# Editing an antibody Fv against a PadR family regulator

Target, a PadR family transcriptional regulator from an Acidobacteriota bacterium: MTEPYLGEFEQTVLLAILRVGDDAYAIPILDQIHEHTGRRVARGALYTALDRLEAKGCLRSRVGEPLAERGGRARRYYTVTPGALRALKQARASLLRLWRGLEARLDSKS

Starting binder, an antibody Fv: VH: EVQLVESGGGLMRPGGSLKLSCAASGFTFSKWYMSWVRQTPEKRLEWVAYINDKGDEIYYADTEKGRFTISRDNAKNTLYLQLSSLKIEDTAMYYCVRVRPYSGTLAYWGQGTSVTVSS VL: DIKMTQSPSSMYASLGERVTFTCKASQDVDHSLSWFQQRPGKSPKTLIYRANLKLDGVPSRFSGSGSGQDYSLTISSLEYEDMGVYFCLQNDKLPPTFGGGTKLELK

The two are predicted to dock like this:
Amino acid sequence: MTEPYLGEFEQTVLLAILRVGDDAYAIPILDQIHEHTGRRVARGALYTALDRLEAKGCLRSRVGEPLAERGGRARRYYTVTPGALRALKQARASLLRLWRGLEARLDSKS
Amino acid sequence: EVQLVESGGGLMRPGGSLKLSCAASGFTFSKWYMSWVRQTPEKRLEWVAYINDKGDEIYYADTEKGRFTISRDNAKNTLYLQLSSLKIEDTAMYYCVRVRPYSGTLAYWGQGTSVTVSS
Amino acid sequence: DIKMTQSPSSMYASLGERVTFTCKASQDVDHSLSWFQQRPGKSPKTLIYRANLKLDGVPSRFSGSGSGQDYSLTISSLEYEDMGVYFCLQNDKLPPTFGGGTKLELK
């Protein structure tokens, strides 16, 4: 079986969505990325990644209910798909295999 | 672990000045927004000021405009609040607060330092 | 300034009960609503942000809900350690403003 390829930032976005949990949308996703990676990501860059991930079948989105309410806007919420979870697990496993035997060298006191 | 330790509070007369400090540890201080919030003797919480990670975007409550100055020294991992022209109503516990930059969430609160202004 | 109203100012509940706090804003604050707990003698601790999202380490019995001007914090089953004062805060518009708090006491 072939899982979709996930770039480094795409993996970061998916993991941030998982950390937010239910009702993930742009603001808390950006907070999670910043808190855990220190990166200040522009909203536009996030929306581009979200669109690409949804097009790849890695995310599902829904428009916020019951929010016919305001003059503002419906908020778009994102959920990581089972396929994306499998791709994340596979990416992690591959990197861990490459790390194997290198820990001492990369943790070196050099 | 994450720690915010405020200091510099004390007893002052009206018109006096005082500089509060907040020593931060356990996180990369220079990447976080920060705020001061105070709690009056009546237990009301009042936002005082906040400052972004670089120190170049600053906001104050209207009641403190012109009297208080928020600043930070990222090399020393320290947040400051300079209080000037103190009034009796500035009596409060002053908290240093770590702020999430996107949501503006007041995410972690220090222990507070007490400021009392009385004649 | 946006006025945040919390009522009642105090309430009593028994261990194991479901407790709901309310917070009303004078205008729509677009989910920019946080909840804080202050235990006796302690500094405030943030529980909920963006109306319904929990901070790390916040017990599962806490949940937030609401939209527009009306927001709620619920404790599904009250525990002894939950005694204290609960505050809401809006940060949709400057200045951020707090509610007056609701004190929760054991029956």

The site centred on a helical stretch of the target, Ile27 to His36, with the acidic Asp31 and Glu35 facing the heavy chain. Target Arg40 and Val41 lay in the following loop. The light chain reached target Arg19, Val20, Asp23, Tyr25 and Pro28 and, further along, Glu69 and Arg75. Numbering is sequential along each chain and follows no antibody scheme.

None of these binders was made or assayed; all structures and outcomes were computed. The starting design served as the initial running best.

## Trial 1: heavy-chain Tyr102Trp + Ser103Ile, light-chain Asn52Asp

In this variant, the binder's predicted hold on the target was far weaker. Heavy-chain Tyr102, in CDR-H3, had rested against target Leu30, Asp31 and His34 and hydrogen-bonded to the Val41 backbone. Its neighbour Ser103 had hydrogen-bonded to target Asp31, and light-chain Asn52 to target Asp23.

The variant could not be placed reliably, so its contacts were unknown. Trp and Ile lack the original hydroxyls, and the new Asp might have repelled Asp23. The edits were dropped.

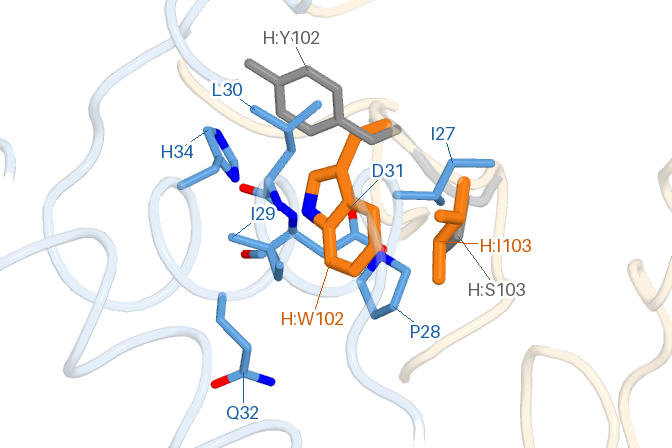
Heavy-chain Tyr102Trp + Ser103Ile laid onto the earlier pose near target Leu30, Asp31 and His34, with old side chains gray, new ones orange and target residues blue. Dashes in these pictures mark polar contacts in a single prediction; the text counts only contacts that most of the models share.

## Trial 2: heavy-chain Asp53Leu, light-chain Asp28Arg

Heavy-chain Asp53Leu + light-chain Asp28Arg gave a worse predicted binder. In CDR-L1, Arg28 turned a like-charge encounter with target Glu69 into a salt bridge. In CDR-H2, Leu53 merely leaned on target Arg40, where Asp had formed a salt bridge. The lost charge pair may have mattered more than the new one, and neither edit was kept.

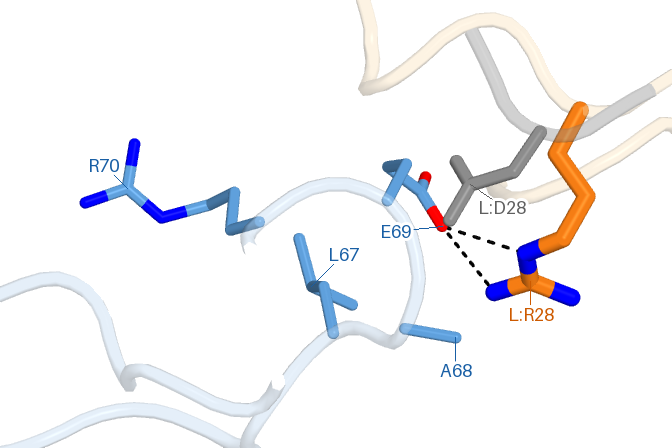
Light-chain Asp28Arg beside target Leu67, Glu69 and Arg70.

## Trial 3: heavy-chain Tyr102Leu, light-chain Arg50Ser

With these edits built in, the target was expected to find the binder a far looser partner. No trustworthy pose emerged. Leu could not supply the ring or hydroxyl of heavy-chain Tyr102, and Ser was probably too short to copy light-chain Arg50's hydrogen bond to target Tyr25. Removing Arg50's positive charge from near target Arg75 evidently did not compensate. The running best stood.

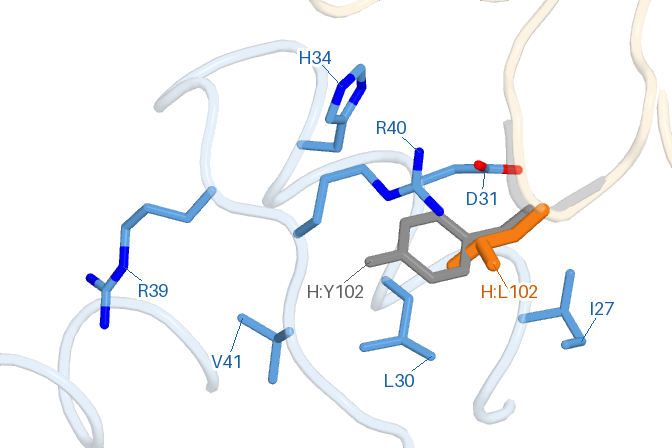
Heavy-chain Tyr102Leu among target Leu30, Asp31, His34 and Val41.

## Trial 4: heavy-chain Asp53Thr, light-chain Leu53Gly

Against the running best, this pair was predicted to be far worse, and its position on the target was uncertain. Thr removed the heavy-chain charge that had paired with target Arg40. Gly removed the CDR-L2 side chain that had covered the nonpolar target residues Val20 and Pro28. Either loss could have contributed, and both edits were discarded.

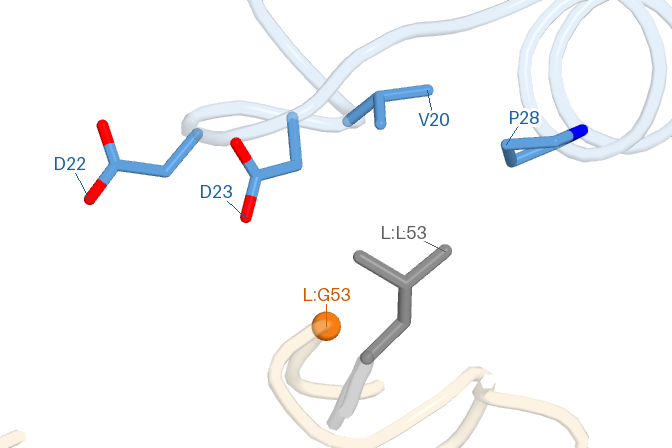
Light-chain Leu53Gly near target Val20 and Pro28.

## Trial 5: heavy-chain Ser103Tyr, light-chain His31Tyr

In this variant, the predicted interaction was greatly weakened. Heavy-chain Ser103 had bonded to target Asp31 through both backbone and side chain, while light-chain His31 had only grazed target Leu67 and Arg75. Without a dependable pose, crowding by a large ring at heavy-chain 103 remained only a plausible explanation. Neither edit was kept.

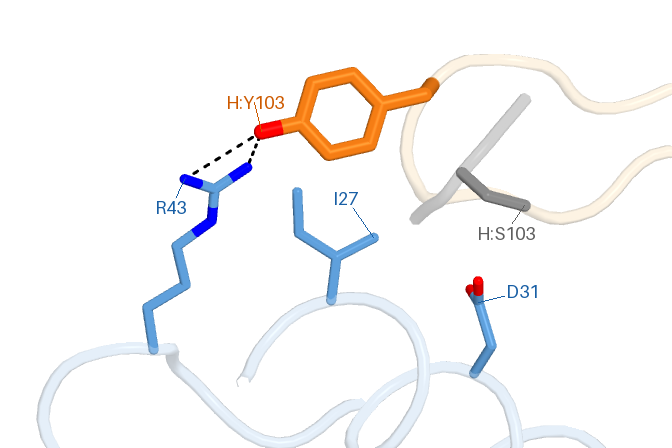
Heavy-chain Ser103Tyr near target Ile27, Asp31 and Arg43.

## Trial 6: light-chain Tyr49Phe + Leu53Asn

Edited by light-chain Tyr49Phe + Leu53Asn, the binder was predicted to bind less strongly. At framework position 49, Phe lay against target Pro28 as Tyr had. The polar Asn53, however, only brushed target Val20 and Pro28, which Leu had covered. That thinner nonpolar contact was the likelier cause, and the running best stayed.

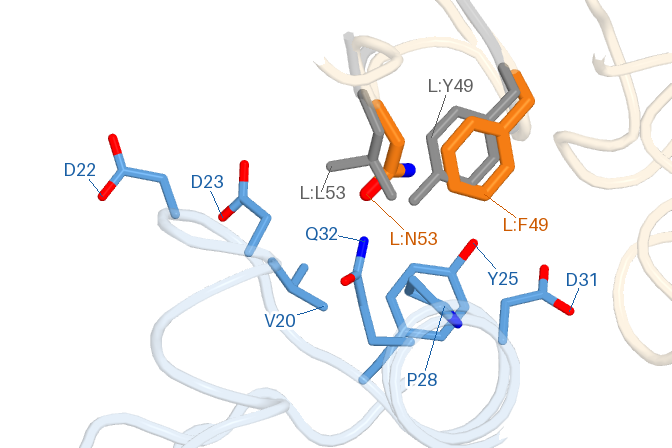
Light-chain Tyr49Phe + Leu53Asn around target Val20, Tyr25 and Pro28.

## Trial 7: heavy-chain Arg100Tyr + Pro101Ala

With these CDR-H3 edits, the binder's predicted hold was stronger. Tyr100 lay across target Asp31 and Glu35, giving up Arg's salt bridge to Glu35. That glutamate instead paired with heavy-chain Arg98 and hydrogen-bonded to heavy-chain Trp32. Light-chain Tyr49 also gained a hydrogen bond to target Gln32.

Ala101 kept Pro's contact with target His34, lost that with Arg40, and added a backbone hydrogen bond to Asp31. Unlike proline, alanine has a backbone NH to donate, which probably suited this acidic site. Both edits entered the running best.

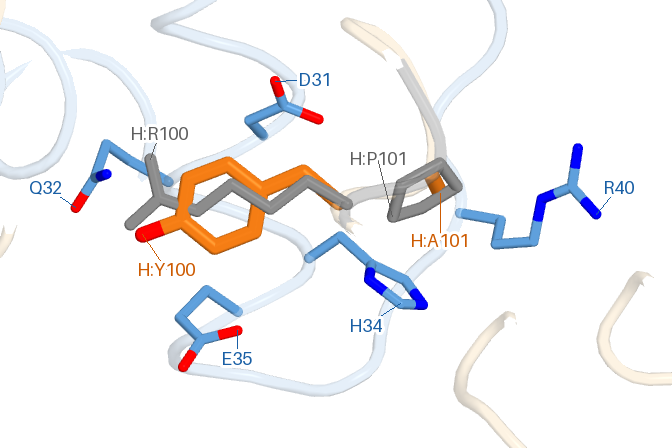
Heavy-chain Arg100Tyr + Pro101Ala against target Asp31, His34 and Glu35.

## Trial 8: heavy-chain Tyr33Thr + Tyr108Phe, light-chain Leu53Ser

These edits made a worse predicted binder. Heavy-chain Thr33 scarcely reached target Arg40, which Tyr had stacked against and hydrogen-bonded. Heavy-chain Phe108 still touched target Glu35 but had no hydroxyl to bond with it, and heavy-chain Trp32 lost its bond there too. Light-chain Ser53 kept target Pro28 but released Val20. The losses could not be separated, and the set was dropped.

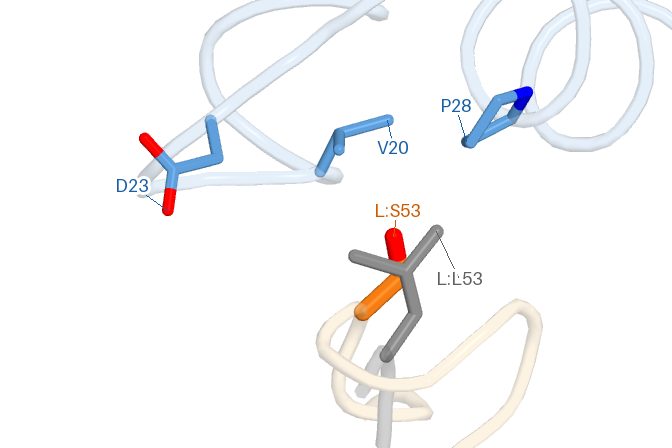
Light-chain Leu53Ser near target Val20, Asp23 and Pro28.

## Trial 9: heavy-chain Trp32Leu + Asp53Glu, light-chain Asp56Gln

With these edits, the target was expected to find the binder an essentially unchanged partner. Heavy-chain Glu53 preserved the salt bridge to target Arg40. Heavy-chain Leu32 largely lost Trp's contact with target His34 and Glu35, and light-chain Gln56 gave up the salt bridge to target Arg19. Those contacts may have been dispensable, since no clear gain offset them. The running best was retained.

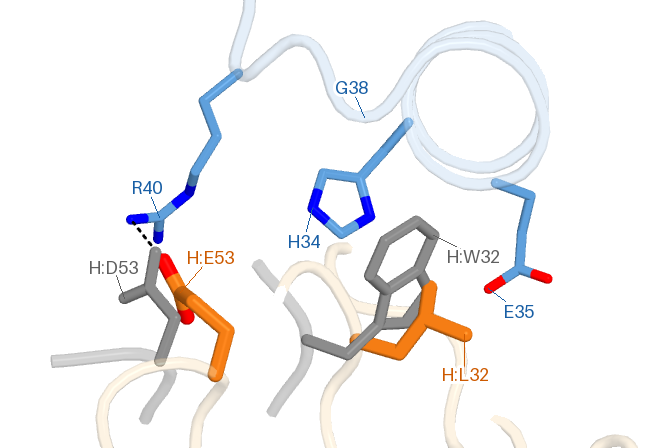
Heavy-chain Trp32Leu + Asp53Glu near target His34, Glu35 and Arg40.

## Trial 10: heavy-chain Tyr100Ala, light-chain Asp30Trp + His31Glu

Compared with the running best, this variant was computed to be worse. Heavy-chain Ala100 lost most of the ring's contact with target Asp31 and Glu35, and the hydrogen bonds from heavy-chain Trp32 and light-chain Tyr49 disappeared. Light-chain Trp30 exchanged a salt bridge to target Arg75 for packing against Glu69 and Arg70.

Light-chain Glu31 formed salt bridges with target Arg70 and Arg75, where His had hydrogen-bonded to Arg75. Any benefit was apparently outweighed, and no edit was kept.

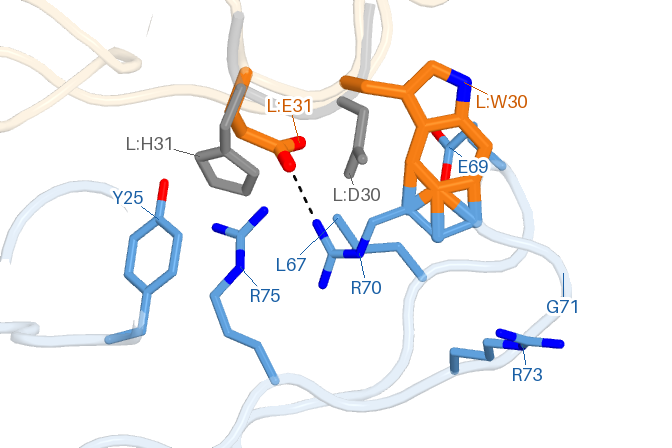
Light-chain Asp30Trp + His31Glu near target Glu69, Arg70 and Arg75.

## Trial 11: heavy-chain Tyr100Arg + Tyr102Glu

Here the modelled interaction was greatly weakened, and the edits were discarded. Arg100 regained its salt bridge to target Glu35, and Glu102 formed one with target Arg43. However, Glu102 lost Tyr's packing against target Asp31 and His34 and its bond to the Val41 backbone, while bringing negative charge near Asp31. Charge pairs seemed a poor substitute for these aromatic contacts.

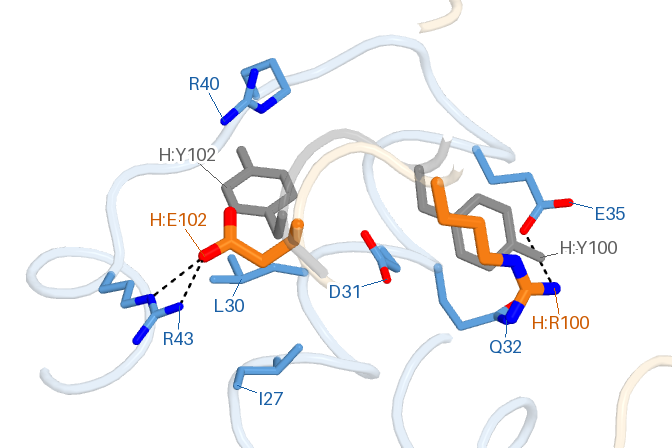
Heavy-chain Tyr100Arg + Tyr102Glu near target Leu30, Asp31, Glu35 and Arg43.

## Trial 12: light-chain Asn52Lys + Leu53Phe

Edited this way in CDR-L2, the binder was predicted to bind more strongly. Lys52 replaced a hydrogen bond to target Asp23 with a salt bridge. Phe53 kept Leu's contacts with target Val20 and Pro28 and extended to Asp23 and Tyr25. A complementary charge beside a broad nonpolar ring plausibly suited this patch, and the pair joined the running best.

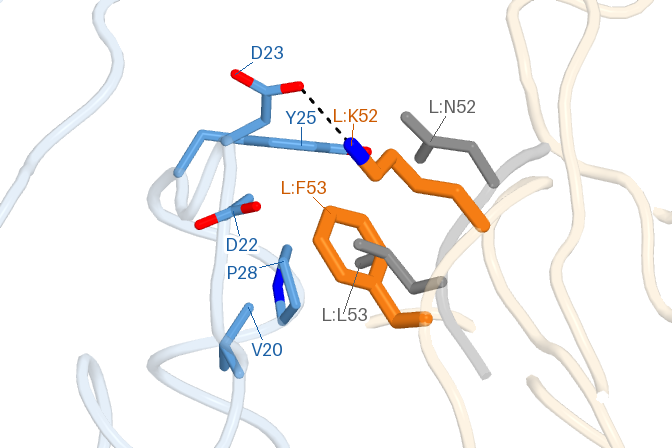
Light-chain Asn52Lys + Leu53Phe against target Val20, Asp23, Tyr25 and Pro28.

## Trial 13: heavy-chain Tyr102Trp, light-chain Arg50Glu + Phe53Leu

In this variant, the predicted hold was far weaker. Heavy-chain Trp102 packed much as Tyr had but lost the hydrogen bond to the target's Val41 backbone. Light-chain Leu53 withdrew from target Asp23 and Tyr25. Light-chain Glu50 kept a hydrogen bond to Tyr25 and removed the like charge near target Arg75, without rescuing the design. The shared losses suggested that the Tyr hydroxyl, the Phe ring or both mattered. The running best stood.

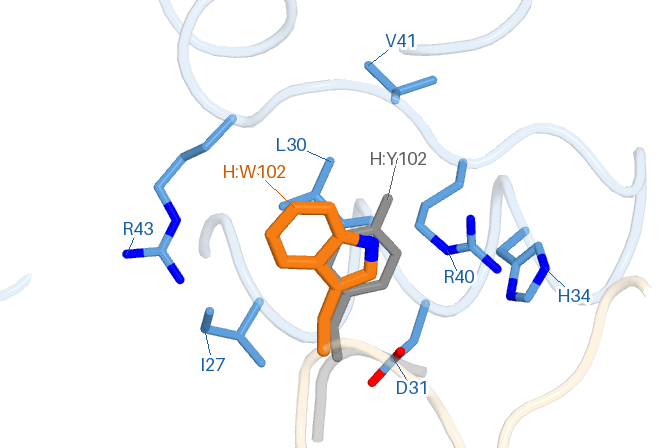
Heavy-chain Tyr102Trp among target Leu30, Asp31, Arg40 and Val41.

## Trial 14: heavy-chain Ser103Thr, light-chain Phe53Arg

This pair produced a far worse predicted binder and was dropped. Heavy-chain Thr103 kept Ser's bonds to target Asp31 and also touched Ile27. Light-chain Arg53 hydrogen-bonded to the backbone of target Val20, Asp22 and Asp23 but left Tyr25, and light-chain Tyr49 lost its packing against Pro28. A charge may have been costly on this largely nonpolar patch, though the contacts did not fully explain so large a decline.

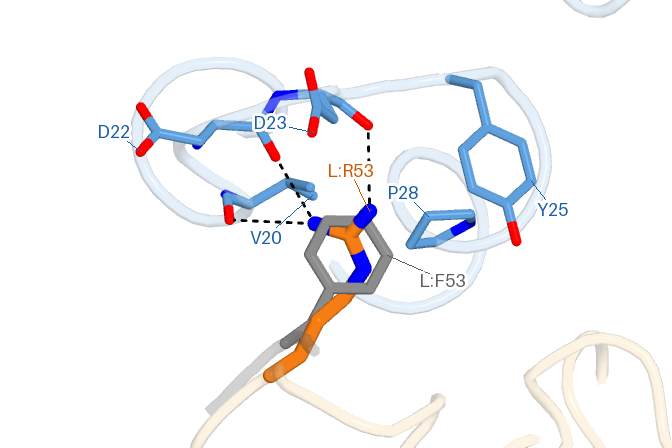
Light-chain Phe53Arg beside target Val20, Asp22, Asp23 and Pro28.

## Trial 15: heavy-chain Trp32Phe + Tyr33Gly, light-chain His31Asp

With these edits, the target was expected to find the binder a tighter partner. Light-chain Asp31 made a salt bridge to target Arg75 in place of His's hydrogen bond. In CDR-H1, Phe32 stayed against target His34 and Glu35 without Trp's hydrogen bond, and Gly33 gave up contact with target Arg40. Heavy-chain Tyr102 regained packing against His34, which had lapsed in the running best.

The new charge pair or a resettled CDR-H3 could have explained the gain. All three edits were carried forward.

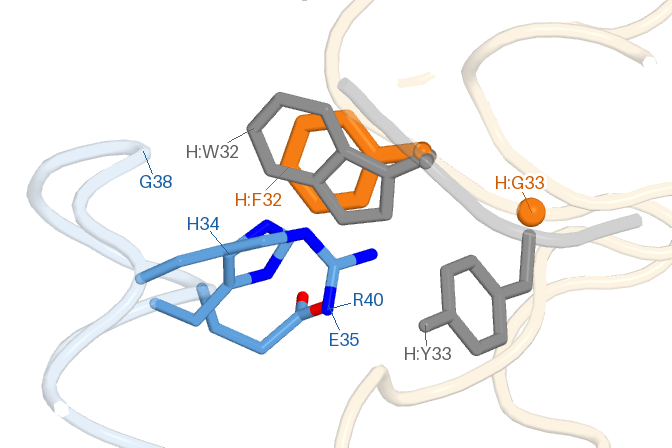
Heavy-chain Trp32Phe + Tyr33Gly near target His34, Glu35 and Arg40.

## Trial 16: light-chain Asp31Arg + Phe53Leu

Relative to the running best, these edits were predicted to be worse. Light-chain Arg31 lost the salt bridge to target Arg75 and rested on Leu67 instead. Leu53 again fell short of target Asp23 and Tyr25. A new salt bridge from light-chain Asp30 to target Arg70 apparently did not make up the difference, and neither edit was kept.

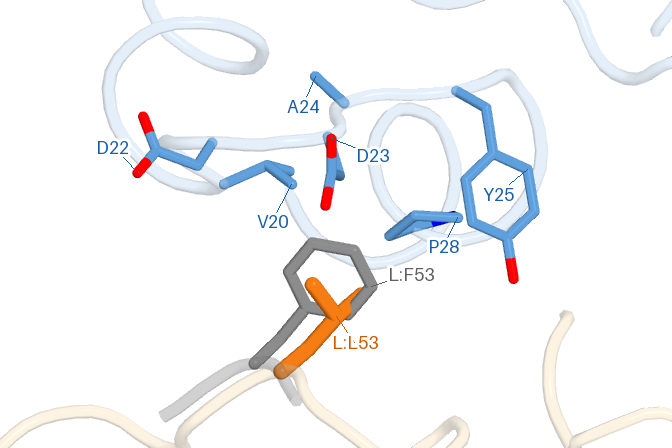
Light-chain Phe53Leu near target Val20, Asp23, Tyr25 and Pro28.

## The overall best design

The best design came from trial 15: VH: EVQLVESGGGLMRPGGSLKLSCAASGFTFSKFGMSWVRQTPEKRLEWVAYINDKGDEIYYADTEKGRFTISRDNAKNTLYLQLSSLKIEDTAMYYCVRVYAYSGTLAYWGQGTSVTVSS VL: DIKMTQSPSSMYASLGERVTFTCKASQDVDDSLSWFQQRPGKSPKTLIYRAKFKLDGVPSRFSGSGSGQDYSLTISSLEYEDMGVYFCLQNDKLPPTFGGGTKLELK

It carried heavy-chain Trp32Phe + Tyr33Gly + Arg100Tyr + Pro101Ala and light-chain His31Asp + Asn52Lys + Leu53Phe. It was predicted to bind far better than the start, with a confidently modelled interface.

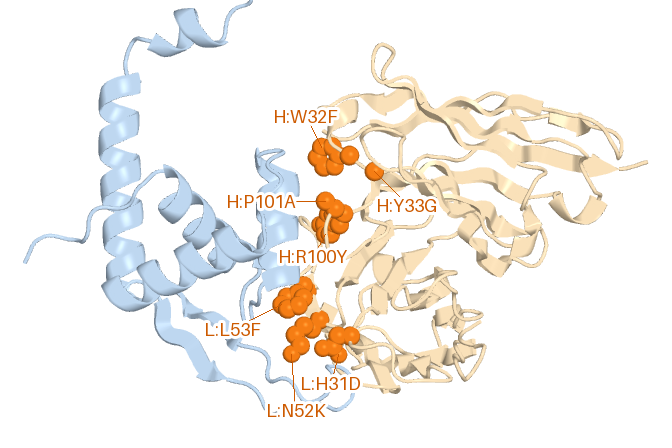
The whole final complex, with the target pale blue, the binder pale orange and side chains that differ from the start as orange spheres.

## What this target wants from a binder

Because edits always came in groups, these preferences are inferences. Around target Asp31, His34 and Glu35, the predictions favored heavy-chain Tyr100, Ala101, Tyr102 and Ser103: aromatic rings for packing, with backbone and hydroxyl groups for hydrogen bonding. Over target Val20, Tyr25 and Pro28, they favored a broad nonpolar ring, light-chain Phe53.

Around that core, they favored complementary charges: an acid at heavy-chain 53 for target Arg40, acids at light-chain 30 and 31 for Arg75, and Lys at light-chain 52 for Asp23. Heavy-chain 32 and 33 and light-chain 56 appeared more tolerant.

The predictions disfavored replacing heavy-chain Tyr102, enlarging heavy-chain Ser103, neutralizing heavy-chain Asp53, and putting small, polar or charged side chains at light-chain 53. New salt bridges did not rescue variants that also gave up central packing.